# Fitting a minibinder to a DUF3997 protein

The surface this binder covers offers an exposed strand edge, a patch of hydrophobic side chains and several acidic residues. It belongs to a DUF3997 domain-containing protein from Flavobacteriaceae. Every structure and binding effect described here is a computational prediction, not a measurement.

Target sequence: MALLTILTLNSCFVFDNDSDKIIGNYEVSWIDTPKTRAVCERFSSTGCSVLVSEYVYAVGHNSEFIIVKQHPTSGFENNYEIDTTKTNYFILDIREESKVIGPMTRLDFDKKVLELNISNIAFDQIYPKNL

Starting minibinder, 74 residues: VSEEDLYNHVAFKLFVAGKIYIFRLRFPLSTSEEDILETVRNIADYYARLENAGEEARVLIRYKGEKQRFYLKR

Predicted complex (target, then binder):
Amino acid sequence: MALLTILTLNSCFVFDNDSDKIIGNYEVSWIDTPKTRAVCERFSSTGCSVLVSEYVYAVGHNSEFIIVKQHPTSGFENNYEIDTTKTNYFILDIREESKVIGPMTRLDFDKKVLELNISNIAFDQIYPKNL
Amino acid sequence: VSEEDLYNHVAFKLFVAGKIYIFRLRFPLSTSEEDILETVRNIADYYARLENAGEEARVLIRYKGEKQRFYLKR
Repeated sequence: MALLTILTLNSCFVFDNDSDKIIGNYEVSWIDTPKTRAVCERFSSTGCSVLVSEYVYAVGHNSEFIIVKQHPTSGFENNYEIDTTKTNYFILDIREESKVIGPMTRLDFDKKVLELNISNIAFDQIYPKNL
Repeated sequence: VSEEDLYNHVAFKLFVAGKIYIFRLRFPLSTSEEDILETVRNIADYYARLENAGEEARVLIRYKGEKQRFYLKR
């Protein structure tokens, strides 16, 4: 079904205001408020697959991996809360297919970073922790 | 004032088969709300069929600053 063609005429809908590129087709993206920031992999000019759900507050990358910090959330849209006292860590292996490793504790993340020899990746894209 | 002000910008999150997608669309200002919502339903139905989902798909849409939820049955 080709119904997605309605507004593709002049639009790469790369929303610089509500998405930040990480590398290639990977971005930090949100749709409503910045507290819905998630890591997403674009598959078309209009759509992306969420790999790490909200609330993502820091990412970093090299050519093969993306590292992610996320505050967990609870509830559903109307009763939604971000738990800023906890951090989940993720590693995305972007060499071939997106593989998501996590959620991990800081300790498990540190071990995996050493195992993958990526300790030189810094969390250099940082967003406000308190929303 | 920008060219972006000449369009309705619609974003939605689609939950289907345990996966989450984000879509961003724009429509001419003349496009009715009914036609916008029909387009969103067709996209959601397409991905639900692709996932061969026996489960219902859910959509959370942000349109004109309002949040709407609706539920697609298959």

The binder's second strand pairs with the target, with backbone hydrogen bonds from I20, I22 and R24 to target V50, C48 and T46. Basic side chains on its other strands reach target D32, E54 and E77. Residues belong to the binder unless marked as the target's.

## 1. F12L+K13H+F15Y+I20M

How would you characterise the effect of F12L+K13H+F15Y+I20M? Strongly unfavourable: predicted binding suffers badly. In the starting design, K13 forms a salt bridge with target E54, I20 rests against target V50, F12 grazes target I31, and F15 has no stable partner. Mostly uncharged histidine could weaken the bridge, but the variant cannot be placed reliably enough to tell.

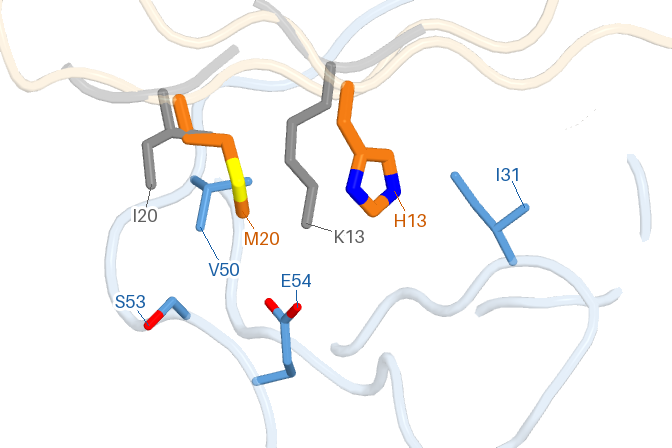
I20M and K13H with target I31, V50 and E54, showing old side chains in gray, new ones in orange and target residues in blue. Each close-up shows one of several predicted models, with close polar atoms joined by dashes; only those that persist from model to model count as bonds in the text.

## 2. R26L+P28F

Does R26L+P28F impair binding? Yes, severely, according to the prediction. Neither of these second-strand residues touches the target consistently, and the variant has no dependable placement, so contacts do not explain the loss.

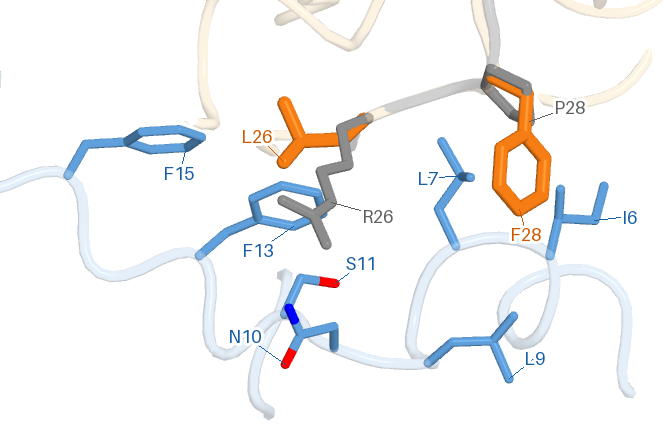
R26L and P28F overlaid on the earlier pose, with target L7, N10, S11 and F13.

## 3. Y21F+K73P

Does Y21F+K73P send binding up, down or leave it flat? About flat, as modelled. Phenylalanine covers target F43 and S49 as tyrosine does, suggesting that the hydroxyl is dispensable, and loop position 73 stays out of contact. The starting design remains the best so far.

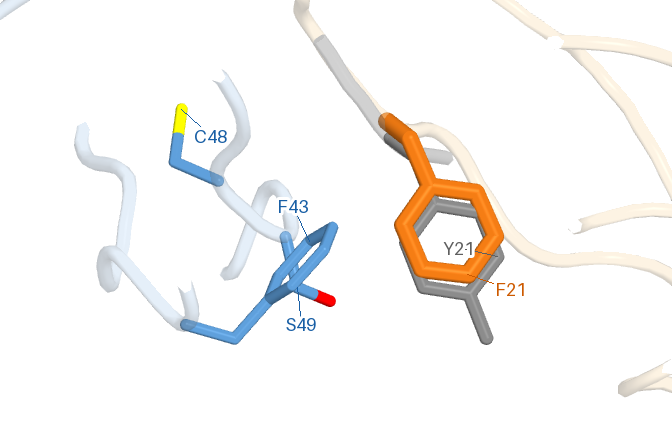
Y21F with target F43, C48 and S49.

## 4. F12R+R26V+R62K+R69S

Where does F12R+R26V+R62K+R69S belong: stronger binder, weaker binder or no change? It is a much weaker predicted binder, with no trustworthy pose. Beforehand, R62 and R69 pair with target D32 and E77. Serine cannot form a salt bridge, and F12R puts a charge where a ring brushes hydrophobic target I31, so either may contribute.

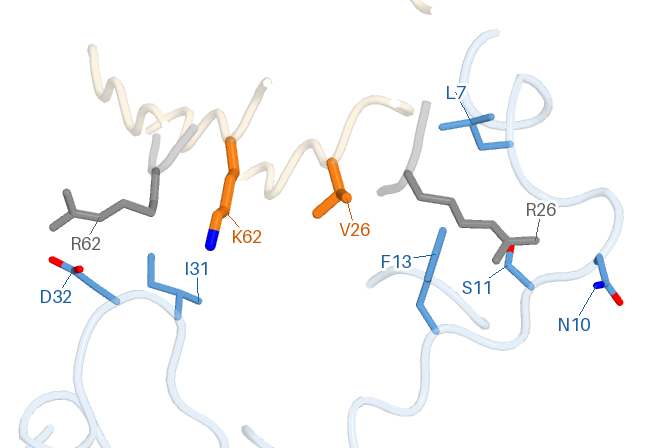
R62K and R26V overlaid on the earlier pose, with target F13, I31 and D32.

## 5. R26F+P28E

Which binds more tightly, R26F+P28E or the best design so far? The existing design, by a wide predicted margin. As in round 2, no steady contact is at stake, yet the variant's position becomes uncertain. Perhaps R26 or P28 helps shape the pairing strand.

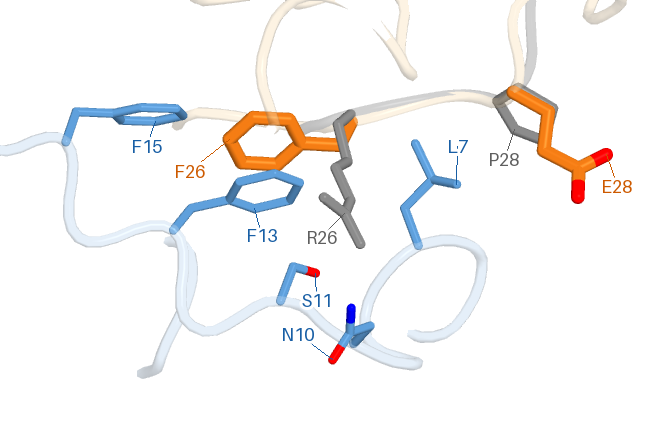
R26F and P28E overlaid on the earlier pose, with target N10, S11, F13 and F15.

## 6. I20L+I22V+L25M

What effect does I20L+I22V+L25M have? A very unfavourable one on computed binding, leaving no reliable pose. Originally I20 meets target V50, I22 nestles among target I31, C40 and V50, and L25 touches target T46. All three replacements remain hydrophobic, which suggests that size and branching matter along this strand.

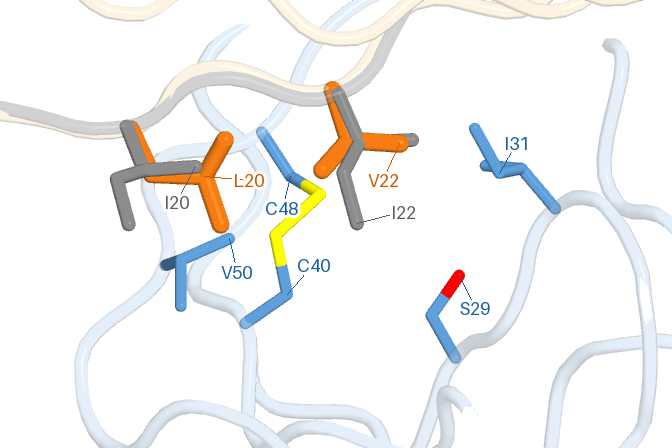
I22V and I20L overlaid on the earlier pose, with target I31, C40, C48 and V50.

## 7. F23H+Y47F+R58Q+R62K

Is binding impaired by F23H+Y47F+R58Q+R62K? Yes, the predicted loss is large. In the starting design, F23 and helix residue Y47 both lean on target F43, R58 lies against target F76, and R62 pairs with target D32. Polar histidine may suit target F43 poorly, though the new contacts are too uncertain to read.

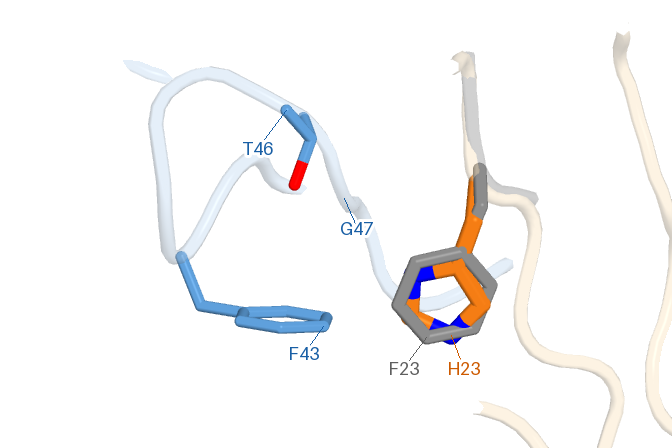
F23H overlaid on the earlier pose, with target F43, T46 and G47.

## 8. Y21F+R24K+Y47Q+R69Y

Up, down or flat: where does Y21F+R24K+Y47Q+R69Y take binding? Up, in the prediction, making this the best design so far. F21 and Q47 keep their contact with target F43. K24 retains arginine's hydrogen bonds, while the salt bridge moves from target D18 to target D16. Y69 lies against target E77 in place of a charge pair, and in the shifted pose K13 reaches target I31. No single substitution can claim the gain.

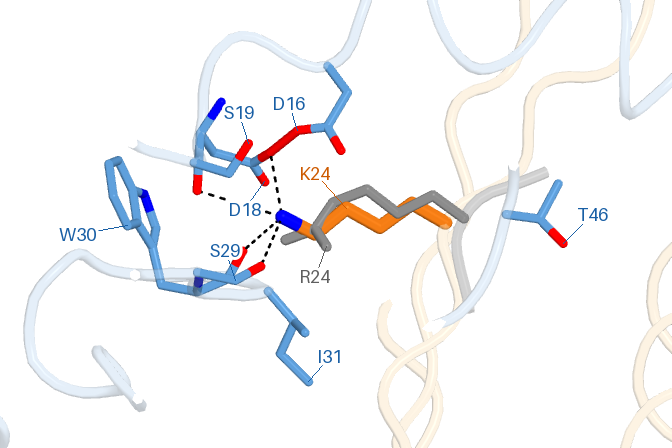
R24K with target D16, D18, S29, W30 and T46.

## 9. N52D+R62H

Does N52D+R62H give a stronger binder, a weaker one or no change? A stronger predicted binder, and both substitutions are kept. On the third strand, R62 by now only rests against target D32, whereas H62 meets target I31, plausibly a good partner for a compact ring. The binder moves, bringing Y69 against target N78 and breaking the K67 salt bridge to target D32. Loop position 52 has no stable contact either way.

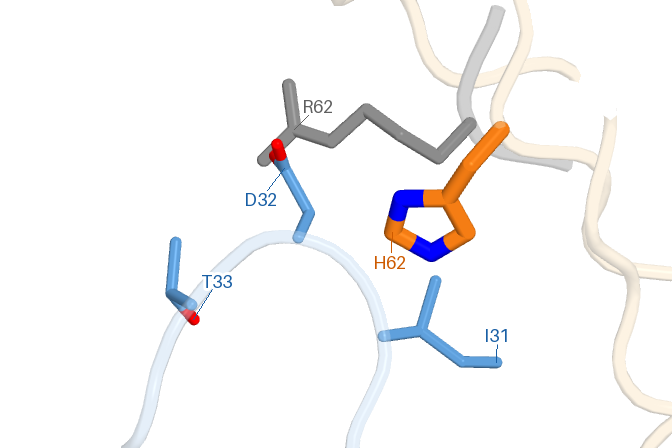
R62H with target I31, D32 and T33.

## 10. E55A+H62F

Which holds the target more tightly, E55A+H62F or the best design so far? The variant is predicted to, so it takes over. F62 keeps target I31 and adds target D32 and N78, while Y69 leaves that asparagine as the pose adjusts. The larger, less polar ring probably fills this spot better, although E55A, in a loop without steady contacts, may also help.

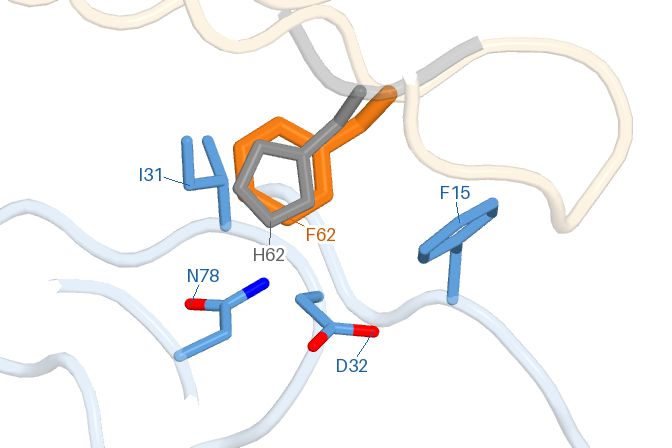
H62F with target I31, D32 and N78.

## 11. R58P+E66N+K67A+Y69M

How would you describe the effect of R58P+E66N+K67A+Y69M? Unfavourable: modelled binding suffers. Target E77 currently takes a salt bridge from R58 and a hydrogen bond from Y69, and both vanish. In the altered pose, M69 turns to target F76, A67 loses lysine's contact with target N78, and K13 leaves target I31. The lost polar contacts are a likely cause, and proline may also distort the third strand.

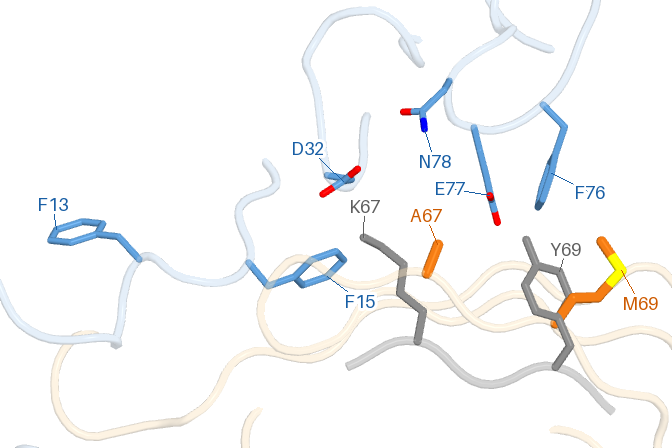
Y69M and K67A with target F76, E77 and N78.

## 12. L25K+E66R+K67Q

Does L25K+E66R+K67Q harm binding? Yes, binding is expected to weaken. As the binder shifts, K25 gives up leucine's contact with target T46, position 67 moves from target N78 to target E77, and position 66 still has no partner. A charged lysine may be a poor substitute for leucine against threonine's methyl group.

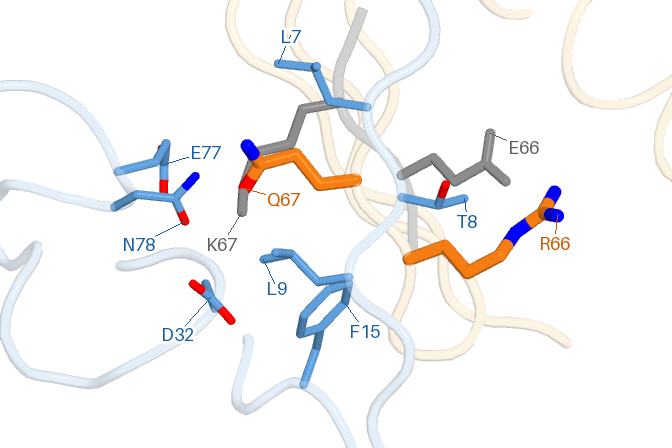
K67Q and E66R with target D32, E77 and N78.

## 13. I22V+F62H+K64A+E66R

Is binding up, down or flat with I22V+F62H+K64A+E66R? Sharply down, as computed. Valine, one carbon smaller, loses target C40 and V50, and H62 keeps only target I31. L60 gains target E77, while positions 64 and 66 stay out of contact. Both variants carrying I22V fare badly, consistent with an underfilled hydrophobic patch, though neither isolates it.

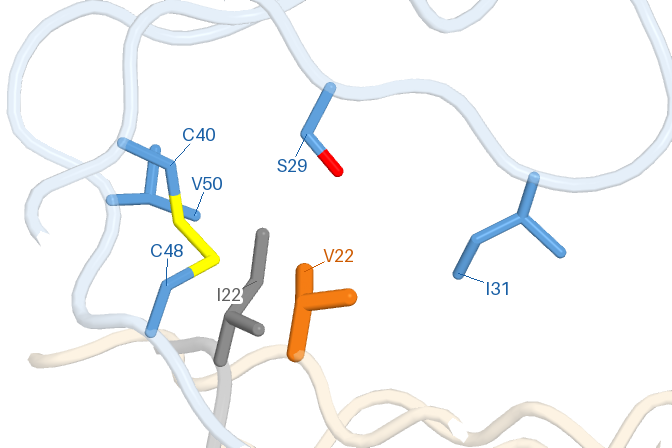
I22V with target I31, C40, C48 and V50.

## 14. K13E+K24E+Y69W

Which bin fits K13E+K24E+Y69W: stronger, weaker or unchanged? Far weaker, by prediction. E13 faces the like charge of target E54. E24 keeps its backbone pairing but loses the hydrogen bonds to target S29 and the backbone of target D18 and W30, presumably because glutamate cannot donate them. W69 touches target F76 and E77 without tyrosine's hydrogen bond. The pose shifts, and I22, Q47 and F62 each lose packing while L60 gains some.

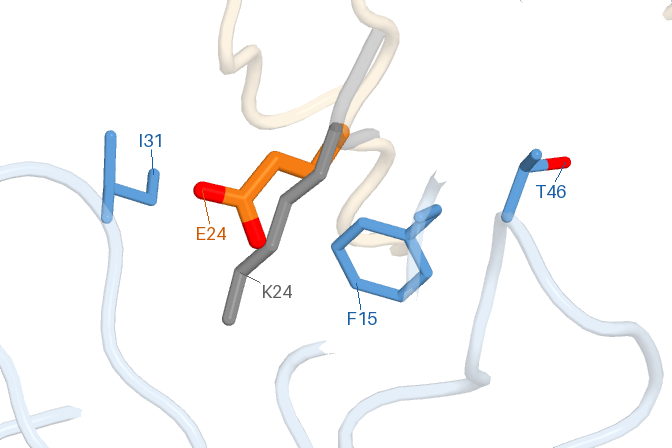
K24E with target F15, I31 and T46, the old binder overlaid on the new pose.

## 15. E4S+E38S+A53P

Between E4S+E38S+A53P and the best design so far, which binds more tightly? The variant has the better predicted binding and is carried forward. Loop residue S4 just brushes target C12 and V14, where glutamate has no steady contact, and Y69 regains target N78. Positions 38 and 53 stay off the interface. These small changes explain little, though shedding negative charge may help against an acidic surface.

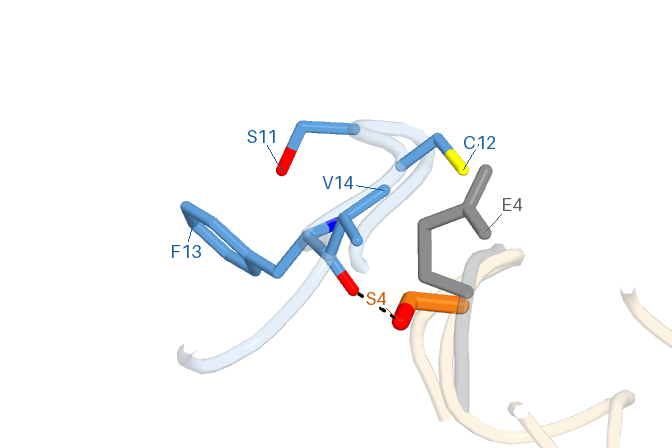
E4S with target C12 and V14, the old binder overlaid on the new pose.

## 16. S4E+K24R+D52N+R58Y

What does S4E+K24R+D52N+R58Y do to binding? The predicted effect is unfavourable. E4 loses serine's light touch, while R24 keeps lysine's hydrogen bonds and lies against target D18 instead of target N17. Y58 has no salt bridge to target E77, and in the shifted pose Y69 loses its hydrogen bond there and L60 leaves target N78. As in round 11, releasing target E77 is a plausible cause.

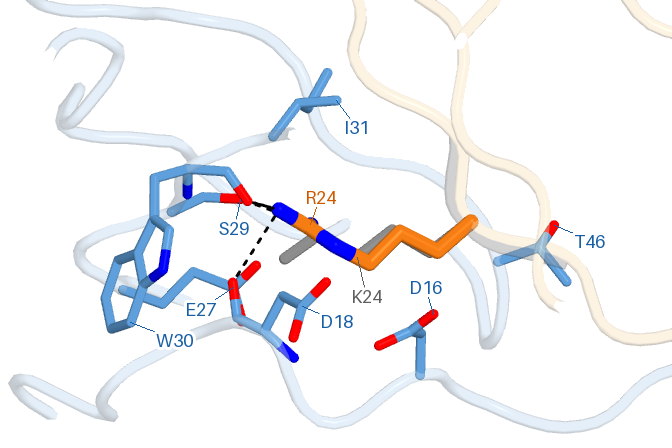
K24R with target D18, S29, W30 and T46, the old binder overlaid on the new pose.

## What this target wants

The best design overall comes from round 15 and is predicted to bind far better than the start. It carries E4S+Y21F+R24K+E38S+Y47Q+N52D+A53P+E55A+R62F+R69Y.

Final sequence: VSESDLYNHVAFKLFVAGKIFIFKLRFPLSTSEEDILSTVRNIADYQARLEDPGAEARVLIFYKGEKQYFYLKR

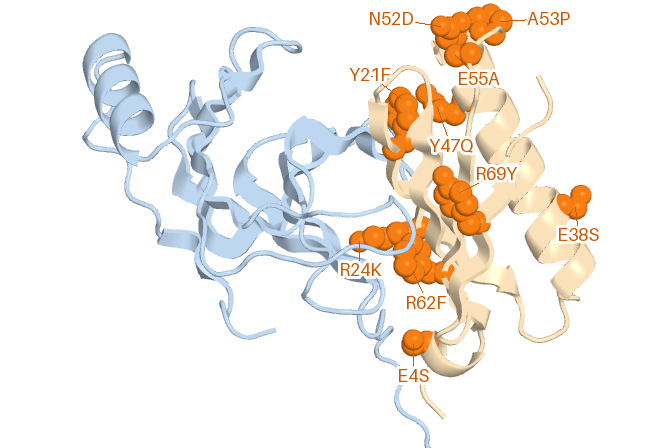
The whole final complex, with the target pale blue, the binder pale orange and side chains that differ from the start as orange spheres.

The predictions favour a second strand that pairs with target T46, C48 and V50 and carries closely fitting hydrophobic side chains: isoleucines at 20 and 22, aromatic rings at 21 and 23 against target F43, and leucine at 25. Position 24 suits a positively charged hydrogen-bond donor. Around this core, they favour K13 opposite target E54, phenylalanine at 62 over target I31 and D32, and R58 with Y69 holding target E77.

Because substitutions come in groups, each preference is an inference. With that caution, the predictions argue against acidic residues at 13 and 24, a smaller side chain at 22, a charge at 25, and giving up the polar contacts to target E77. They also favour leaving the R26 and P28 pair intact, even though neither steadily touches the target.